User: The target is an HTH LytTR-type domain-containing protein from Mogibacterium, possibly just one domain of it: MEKDGNGSKDVIPIITKERYCKIKVDEIEFIEQIESMLHIMTIEHQEYIFRGKIEDIVPIISGKSFYRVMKKLVVNFDNVQNMGKSTMNFVSGITYGIGRNNFLKARRAYKNYLYGYPPFLGREERHGSNVAETFEYQGREEDMEEE

The starting binder is a nanobody: DVQLVESGGGLVQAGGSLRVSCAASGRNFDDYNFGWFRQAPGKEREFVAAIKSKSGATYYADSVKGRFTISRDSAKNTVYLQMNSLKPEDTAVYYCAAVHLFTDIRWGYDSDYDYWGQGTQVTVSS

Structure prediction before any mutation:
């Protein structure tokens, strides 16, 4: 049995000496790690900053619409409005530019997400490859493997 | 401690362009998120644009989107606001603001920014 907590449990808790609060996972646009701090941006333009690493929150956001753009950047495709010219344009109006190689991979992942495939979140070295696949993917690989 | 000095304001005709600059003093320029705000006579100060350190993510008020561009140059410790297609309603004092990148803020809210310049006047004539 997966821990399918109810919808009210899909939060990232922030528990520090200074504050107790929560971030609703479905409101997250992107998560950055800068040094030892997590920076989480929401659709209301609110940024939450607290000590931690992206790996600490992976169990909470795993199996949802989150895609790992790079080691220190995760985006929530549910809150990406569109992809621009090397940019991810979020529903809040925030524009996030990334390097070309990472952008091309993110655009491909976003296309697959729009077709209903779950985005890849993990960064585990043990598996080595970030293969996005389903049974129909095996039959359509060439059609989905473009630039 | 960061100190901010704006420059580049002036008089420009409608439809014209102008770039204002914000020079930040301090060895920690890359540790700050920056924003531009403006205040017209008799009006509340309003948000114009913001740029996040490190990532370079940007956000614009709807009234300037597509016309204004915020950017930063770490080598010069300077934040820029390029203003194109200027309109008379863009007339205001433009303020540069900063907050340490590890501070929770809501983008667009001037009360969340800790450091402010003295402002530079931009006047757009019809």
């Amino acid at each position: 049995m997966e821990k399918d907590g109810n919808g009210s449990k899909d939060v990232i808790p922030i528990i520090t000496k200074e504050r107790y609060c929560k971030i609703k996972v479905d409101e997250i646009e992107f998560i950055e790690q800068i040094e030892s701090m997590l920076h989480i941006m929401t659709i209301e333009h609110q940024e939450y900053i607290f000590r931690g690493k992206i790996e600490d929150i992976v169990p909470i956001i795993s199996g949802k619409s989150f895609y790992r753009v790079m080691k220190k950047l995760v985006v929530n495709f549910d809150n990406v409005q569109n992809m621009g010219k090397s940019t991810m344009n979020f529903v809040s109006g925030i524009t996030y530019g990334i390097g070309r190689n990472n952008f091309l991979k993110a655009r491909r992942a976003y296309k697959n997400y729009l077709y209903g495939y779950p985005p890849f979140l993990g960064r585990e070295e043990r598996h080595g490859s970030n293969v996005a696949e389903t049974f129909e993917y095996q039959g359509r690989e060439e059609d989905m493997e473009e630039e | 401690d960061v100190q901010l000095v704006e420059s580049g304001g002036g008089l420009v005709q409608a439809g014209g362009s102008l770039r204002v600059s914000c020079a930040a003093s301090g060895r920690n320029f890359d540790d700050y998120n920056f924003g531009w705000f403006r205040q017209a006579p008799g009006k509340e100060r309003e948000f114009v644009a913001a740029i996040k350190s490190k990532s370079g993510a940007t956000y614009y008020a709807d009234s300037v989107k597509g016309r204004f561009t915020i950017s930063r140059d770490s080598a010069k410790n300077t934040v820029y606001l390029q203003m194109n297609s200027l309109k008379p309603e863009d007339t205001a004092v433009y303020y540069c603001a900063a907050v340490h990148l590890f501070t929770d803020i809501r983008w667009g809210y001037d009360s969340d920014y800790d450091y402010w310049g003295q402002g530079t006047q931009v006047t757009v004539s019809s």

Where do they meet?

Model: The nanobody's CDR2 (around 52–59) and CDR3 (around 101–108) lie across target strands carrying hydrophobic I34, M37, M41, I94 and Y96, among polar R19, E32, H39, H45 and E47. Numbering is sequential along each chain. All structures and binding changes here are computed, not measured. Each trial is compared with the reference, the best design so far.

User: What do Y59→K in CDR2 and W107→F in CDR3 do?

Model: Predicted binding is greatly reduced. In the reference, Y59 hydrogen-bonds to target H45 and rests on G93 and I94, while W107 covers target M41 and I94. The variant has no reliable pose, so lost aromatic packing is only a plausible cause.

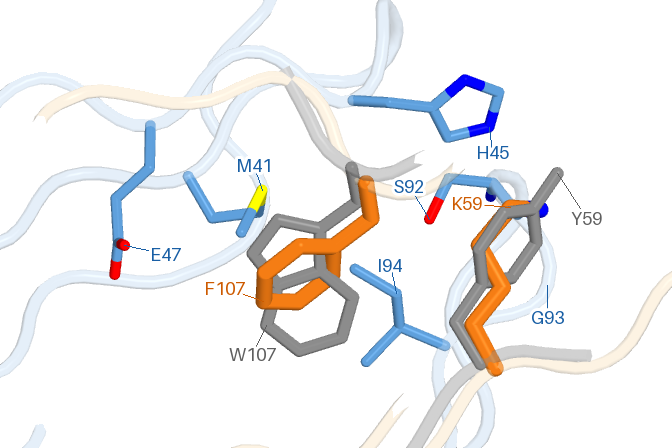
Y59→K and W107→F near target M41, H45 and I94, with old side chains gray, new ones orange and target residues blue. In every panel, a dashed line is a polar contact in that particular model; the discussion ignores those that don't recur across predictions.

User: And Y59→M with R106→Y?

Model: This pair badly underperforms in silico. M59 still touches target H45 and I94 but loses the hydrogen bond. Y106 keeps only the packing against target Q46, giving up arginine's salt bridge and hydrogen bond to E44. The loss of these polar links may be the cost.

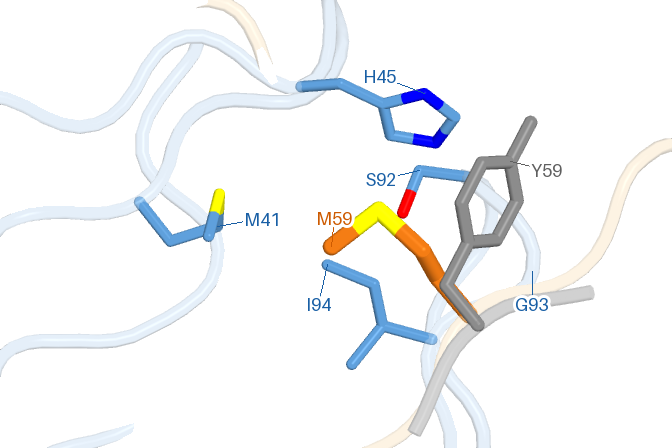
Y59→M beside target H45, G93 and I94.

User: What about Y59→D with I105→G?

Model: Predicted binding is improved, and this becomes the reference. D59 keeps the hydrogen bond to target H45 and the contact with I94. Position 105 binds target Q46 and E47 through its backbone, which glycine does too. Binder K54 gains a salt bridge to target E35, and binder G56 a backbone bond to target G97, suggesting that CDR2 settles in better.

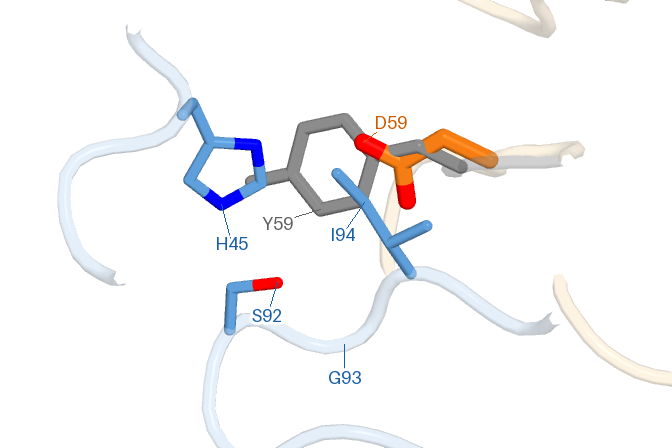
Y59→D beside target H45, G93 and I94.

User: How do K54→R and D59→R fare?

Model: They are superior by the score, and both carry forward. R54, like lysine, lies on target I34 and pairs with E35. R59 keeps the bond to target H45 and adds packing against it. Binder F102 now reaches target I34, although binder K52 loses its links to target E32 and H39. Extra packing may outweigh that loss.

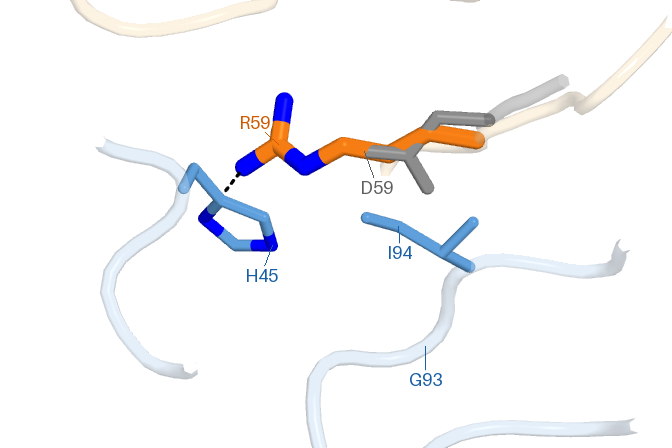
D59→R beside target H45, G93 and I94.

User: What happens with S55→Y and D104→P?

Model: They are predicted to diminish binding sharply. Y55 gains contacts, spreading over target E32, I34 and Y96. But proline at 104 only leans on target I49, dropping aspartate's salt bridge to R19 and hydrogen bond to the I49 backbone. That loss seems the likelier cause.

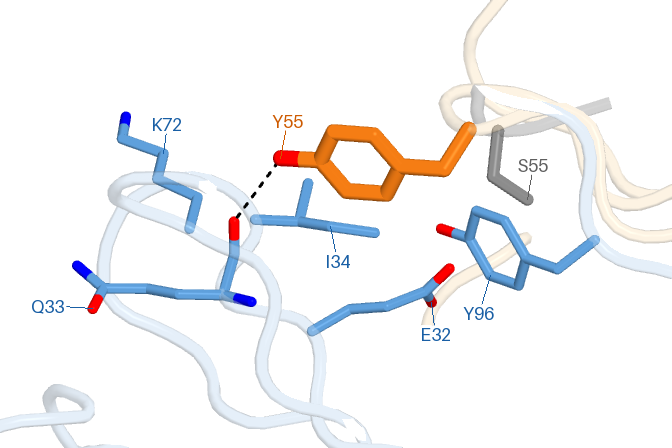
S55→Y among target E32, Q33, I34 and Y96.

User: And T58→S, R59→G and R106→T?

Model: The set is inferior by the score. S58 keeps the backbone pairing with target T95, and both it and T106 add hydrogen bonds, to target T95 and Q46 respectively. G59, however, loses the bond to target H45 and only grazes I94. Emptying that spot may cost more than the new bonds return.

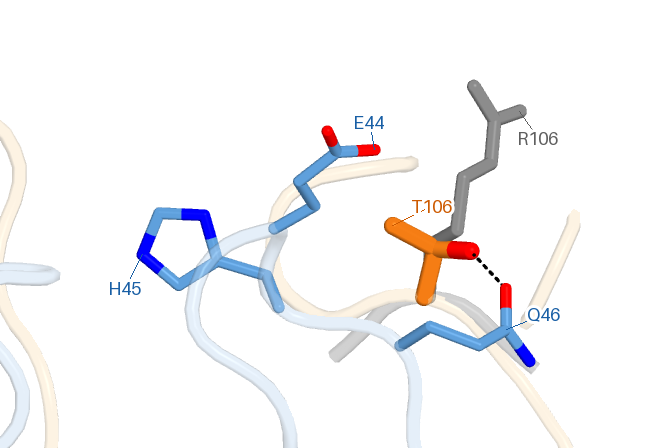
R106→T beside target E44, H45 and Q46.

User: What of R54→E, S55→R and D104→L?

Model: Predicted binding falls steeply, and no dependable pose emerges. Judging from the reference, E54 would put a negative charge by target E35, and L104 cannot pair with target R19. R55 also brings bulk where serine touches target Y96. Any of these could contribute.

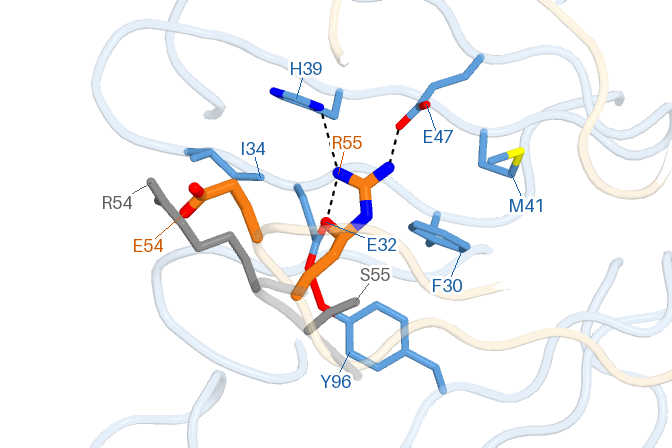
S55→R and R54→E near target E32, I34 and Y96.

User: How about R54→Y, T58→S and F102→Y?

Model: This variant underperforms in silico. Y54 stays on target I34 but forfeits the E35 salt bridge. Y102 holds target M37 and H39 while losing I34 and E35, and S58 keeps its backbone pairing. Weaker engagement around target E35 is a reasonable explanation.

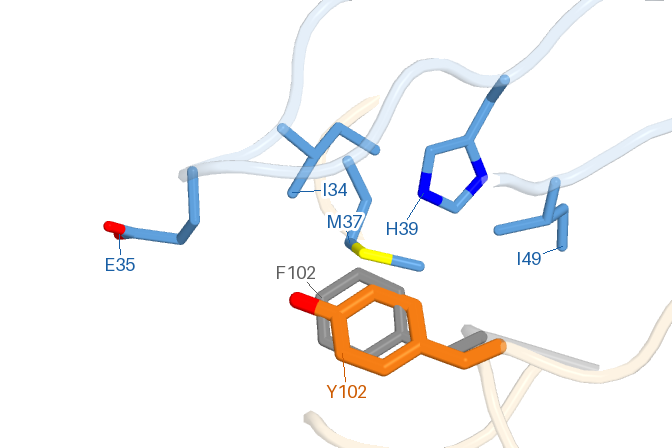
F102→Y among target I34, E35, M37 and H39.

User: What do R59→D, F102→H and G108→R do?

Model: They are predicted to boost binding, giving a new reference. H102 packs against target I34, M37 and H39 as phenylalanine does, and its ring nitrogens add hydrogen bonds to E35 and H39. Where glycine has no steady contact, R108 bonds to target H45, which D59 now leaves while staying on I94. Binder K52 also regains target E32 and H39. The richer polar network probably helps, though no single mutation can be credited.

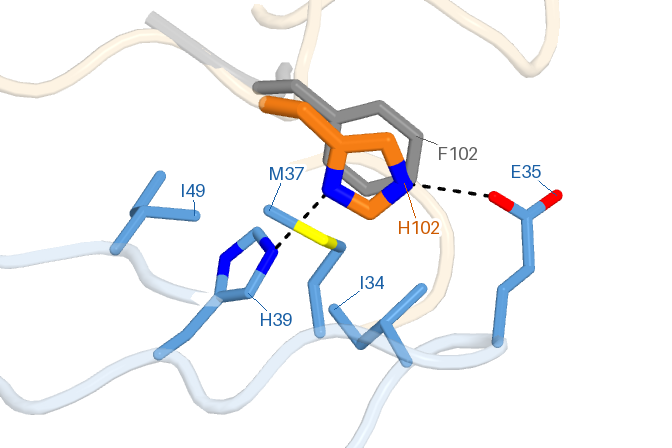
F102→H among target I34, E35, M37 and H39.

User: And S55→D, D59→G and D104→E?

Model: Predicted binding is much reduced, with no trustworthy pose. S55 hydrogen-bonds to target E32 in the reference, so aspartate there could be repelled. G59 removes a side chain from target I94, and E104 keeps its charge but may be too long to bridge target R19 and the I49 backbone.

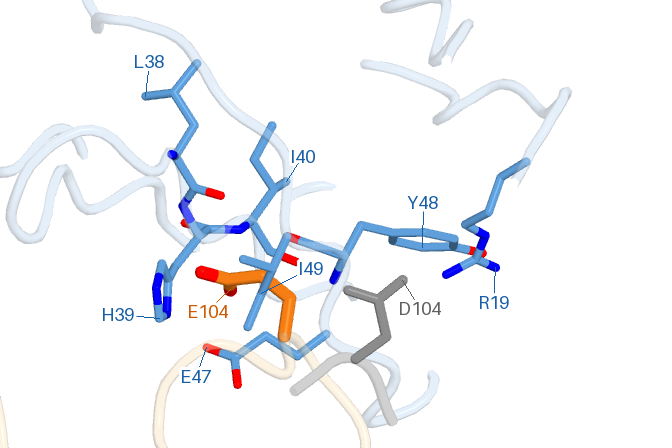
D104→E, laid onto the reference pose, near target R19, Y48 and I49.

User: What about T103→V, D104→Y and R106→L?

Model: By the score, they are far inferior. V103, like threonine, only brushes target I49. Y104 abandons target R19 and I49 for Q46 and E47, and L106 keeps its packing but loses the hydrogen bond to target Q46. Binder H102 loses both its hydrogen bonds too, so the disturbance seems to spread along CDR3.

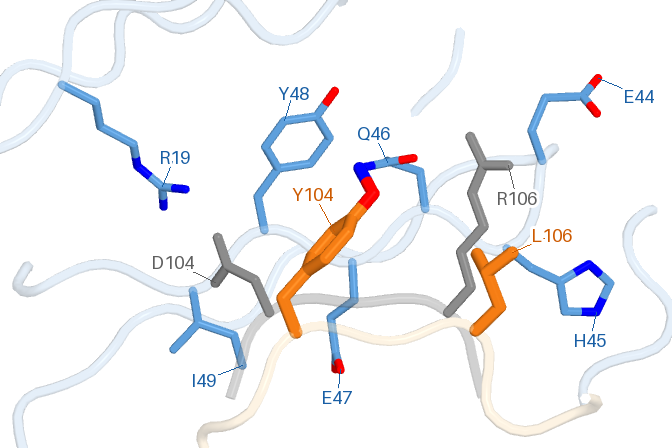
D104→Y and R106→L near target R19, Q46, E47 and I49.

User: How do G105→S and W107→D fare?

Model: They underperform heavily in silico, and the pose is too uncertain to read. In the reference, W107 covers target M41 and I94 and hydrogen-bonds to E47. Aspartate would uncover that greasy patch and bring like charges together. It is the stronger suspect, since position 105 makes its backbone bonds with either isoleucine or glycine.

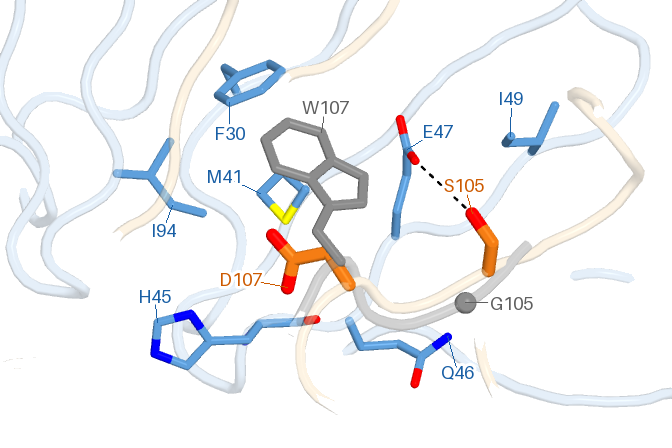
W107→D and G105→S near target M41, Q46, E47 and I94.

User: And T58→W, L101→Y and D104→L?

Model: Predicted binding is reduced. W58 adds packing on target T87, T95 and G97, and Y101 extends from target I34 to H39 and bonds to E35, which binder H102 releases. L104 loses the links to target R19 and the I49 backbone. The added aromatic contacts apparently fail to compensate.

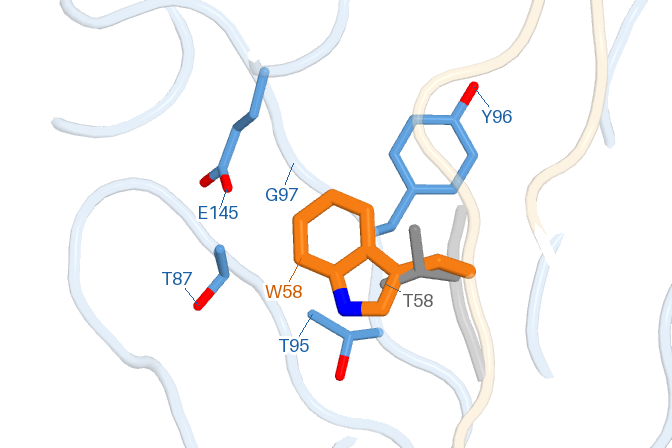
T58→W beside target T87, T95 and G97.

User: What happens with S55→D, H102→R and R108→S?

Model: The trio is predicted to diminish binding greatly, leaving no credible pose. D55 would again face target E32, R102 replaces a compact ring bonded to target E35 and H39, and S108 is probably too short to reach target H45. Their effects cannot be separated.

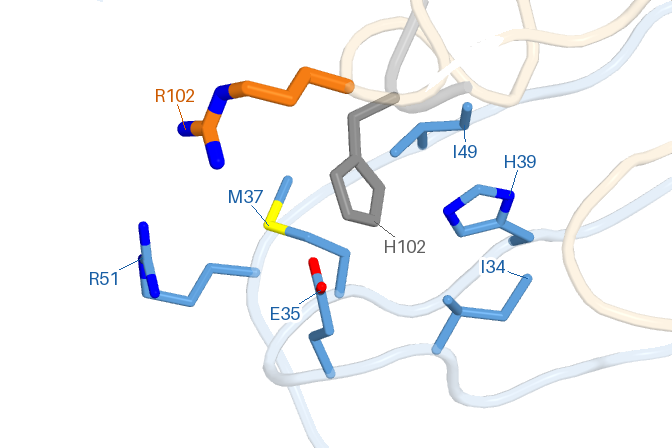
H102→R, laid onto the reference pose, near target E35, M37 and H39.

User: What about G56→F, L101→R and D104→Q?

Model: Predicted binding drops a long way. F56 keeps the backbone bond to target G97 and adds packing on Y96. R101 trades contact with target I34 for a salt bridge to E35. Q104 still hydrogen-bonds to target R19 and the I49 backbone, but without a charge. The contacts don't fully explain so large a drop, though the missing charge may matter.

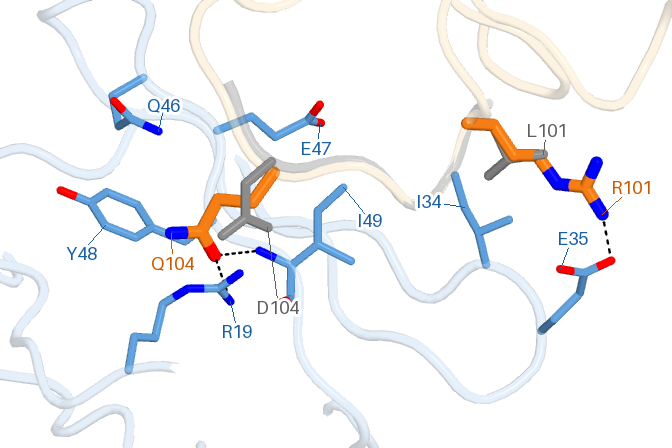
D104→Q and L101→R near target R19, I34, E35 and I49.

User: Which design comes out best overall?

Model: The one from trial 9, far superior to the start by the score and with a confidently modelled interface. It carries K54→R, Y59→D, F102→H, I105→G and G108→R: DVQLVESGGGLVQAGGSLRVSCAASGRNFDDYNFGWFRQAPGKEREFVAAIKSRSGATDYADSVKGRFTISRDSAKNTVYLQMNSLKPEDTAVYYCAAVHLHTDGRWRYDSDYDYWGQGTQVTVSS

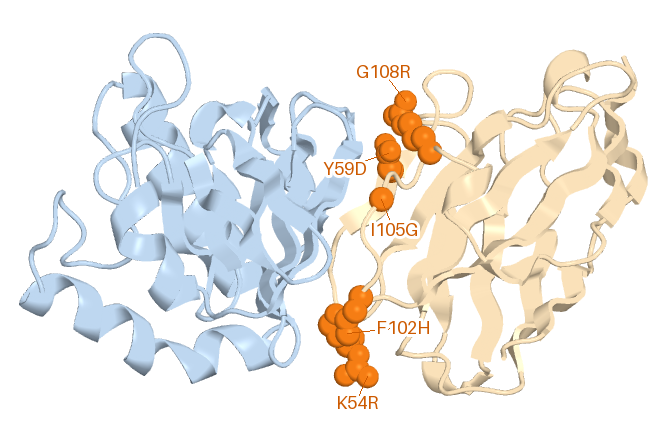
The final complex, with the target pale blue, the binder pale orange and side chains that differ from the start as orange spheres.

User: So what does this target want from a binder?

Model: The predictions favor loops that pair with its strands through the backbone: binder G56 and T58 with target G97 and T95, and binder G105 with target Q46 and E47.

In CDR2, they favor positive side chains at 52 and 54 facing target E32, E47 and E35, and a small hydroxyl at 55. Position 59 accepts either charge, with a side chain that reaches target I94.

In CDR3, they favor leucine at 101 on target I34, a ring that both packs and hydrogen-bonds at 102, aspartate at 104 for target R19 and the I49 backbone, tryptophan at 107 over target M41 and I94, and arginines at 106 and 108 along target Q46 and H45.

They disfavor replacing binder D104 or W107, acids at 54 or 55, glycine at 59, and added bulk at the expense of salt bridges. Every trial combines mutations, so each preference for a single position remains an inference.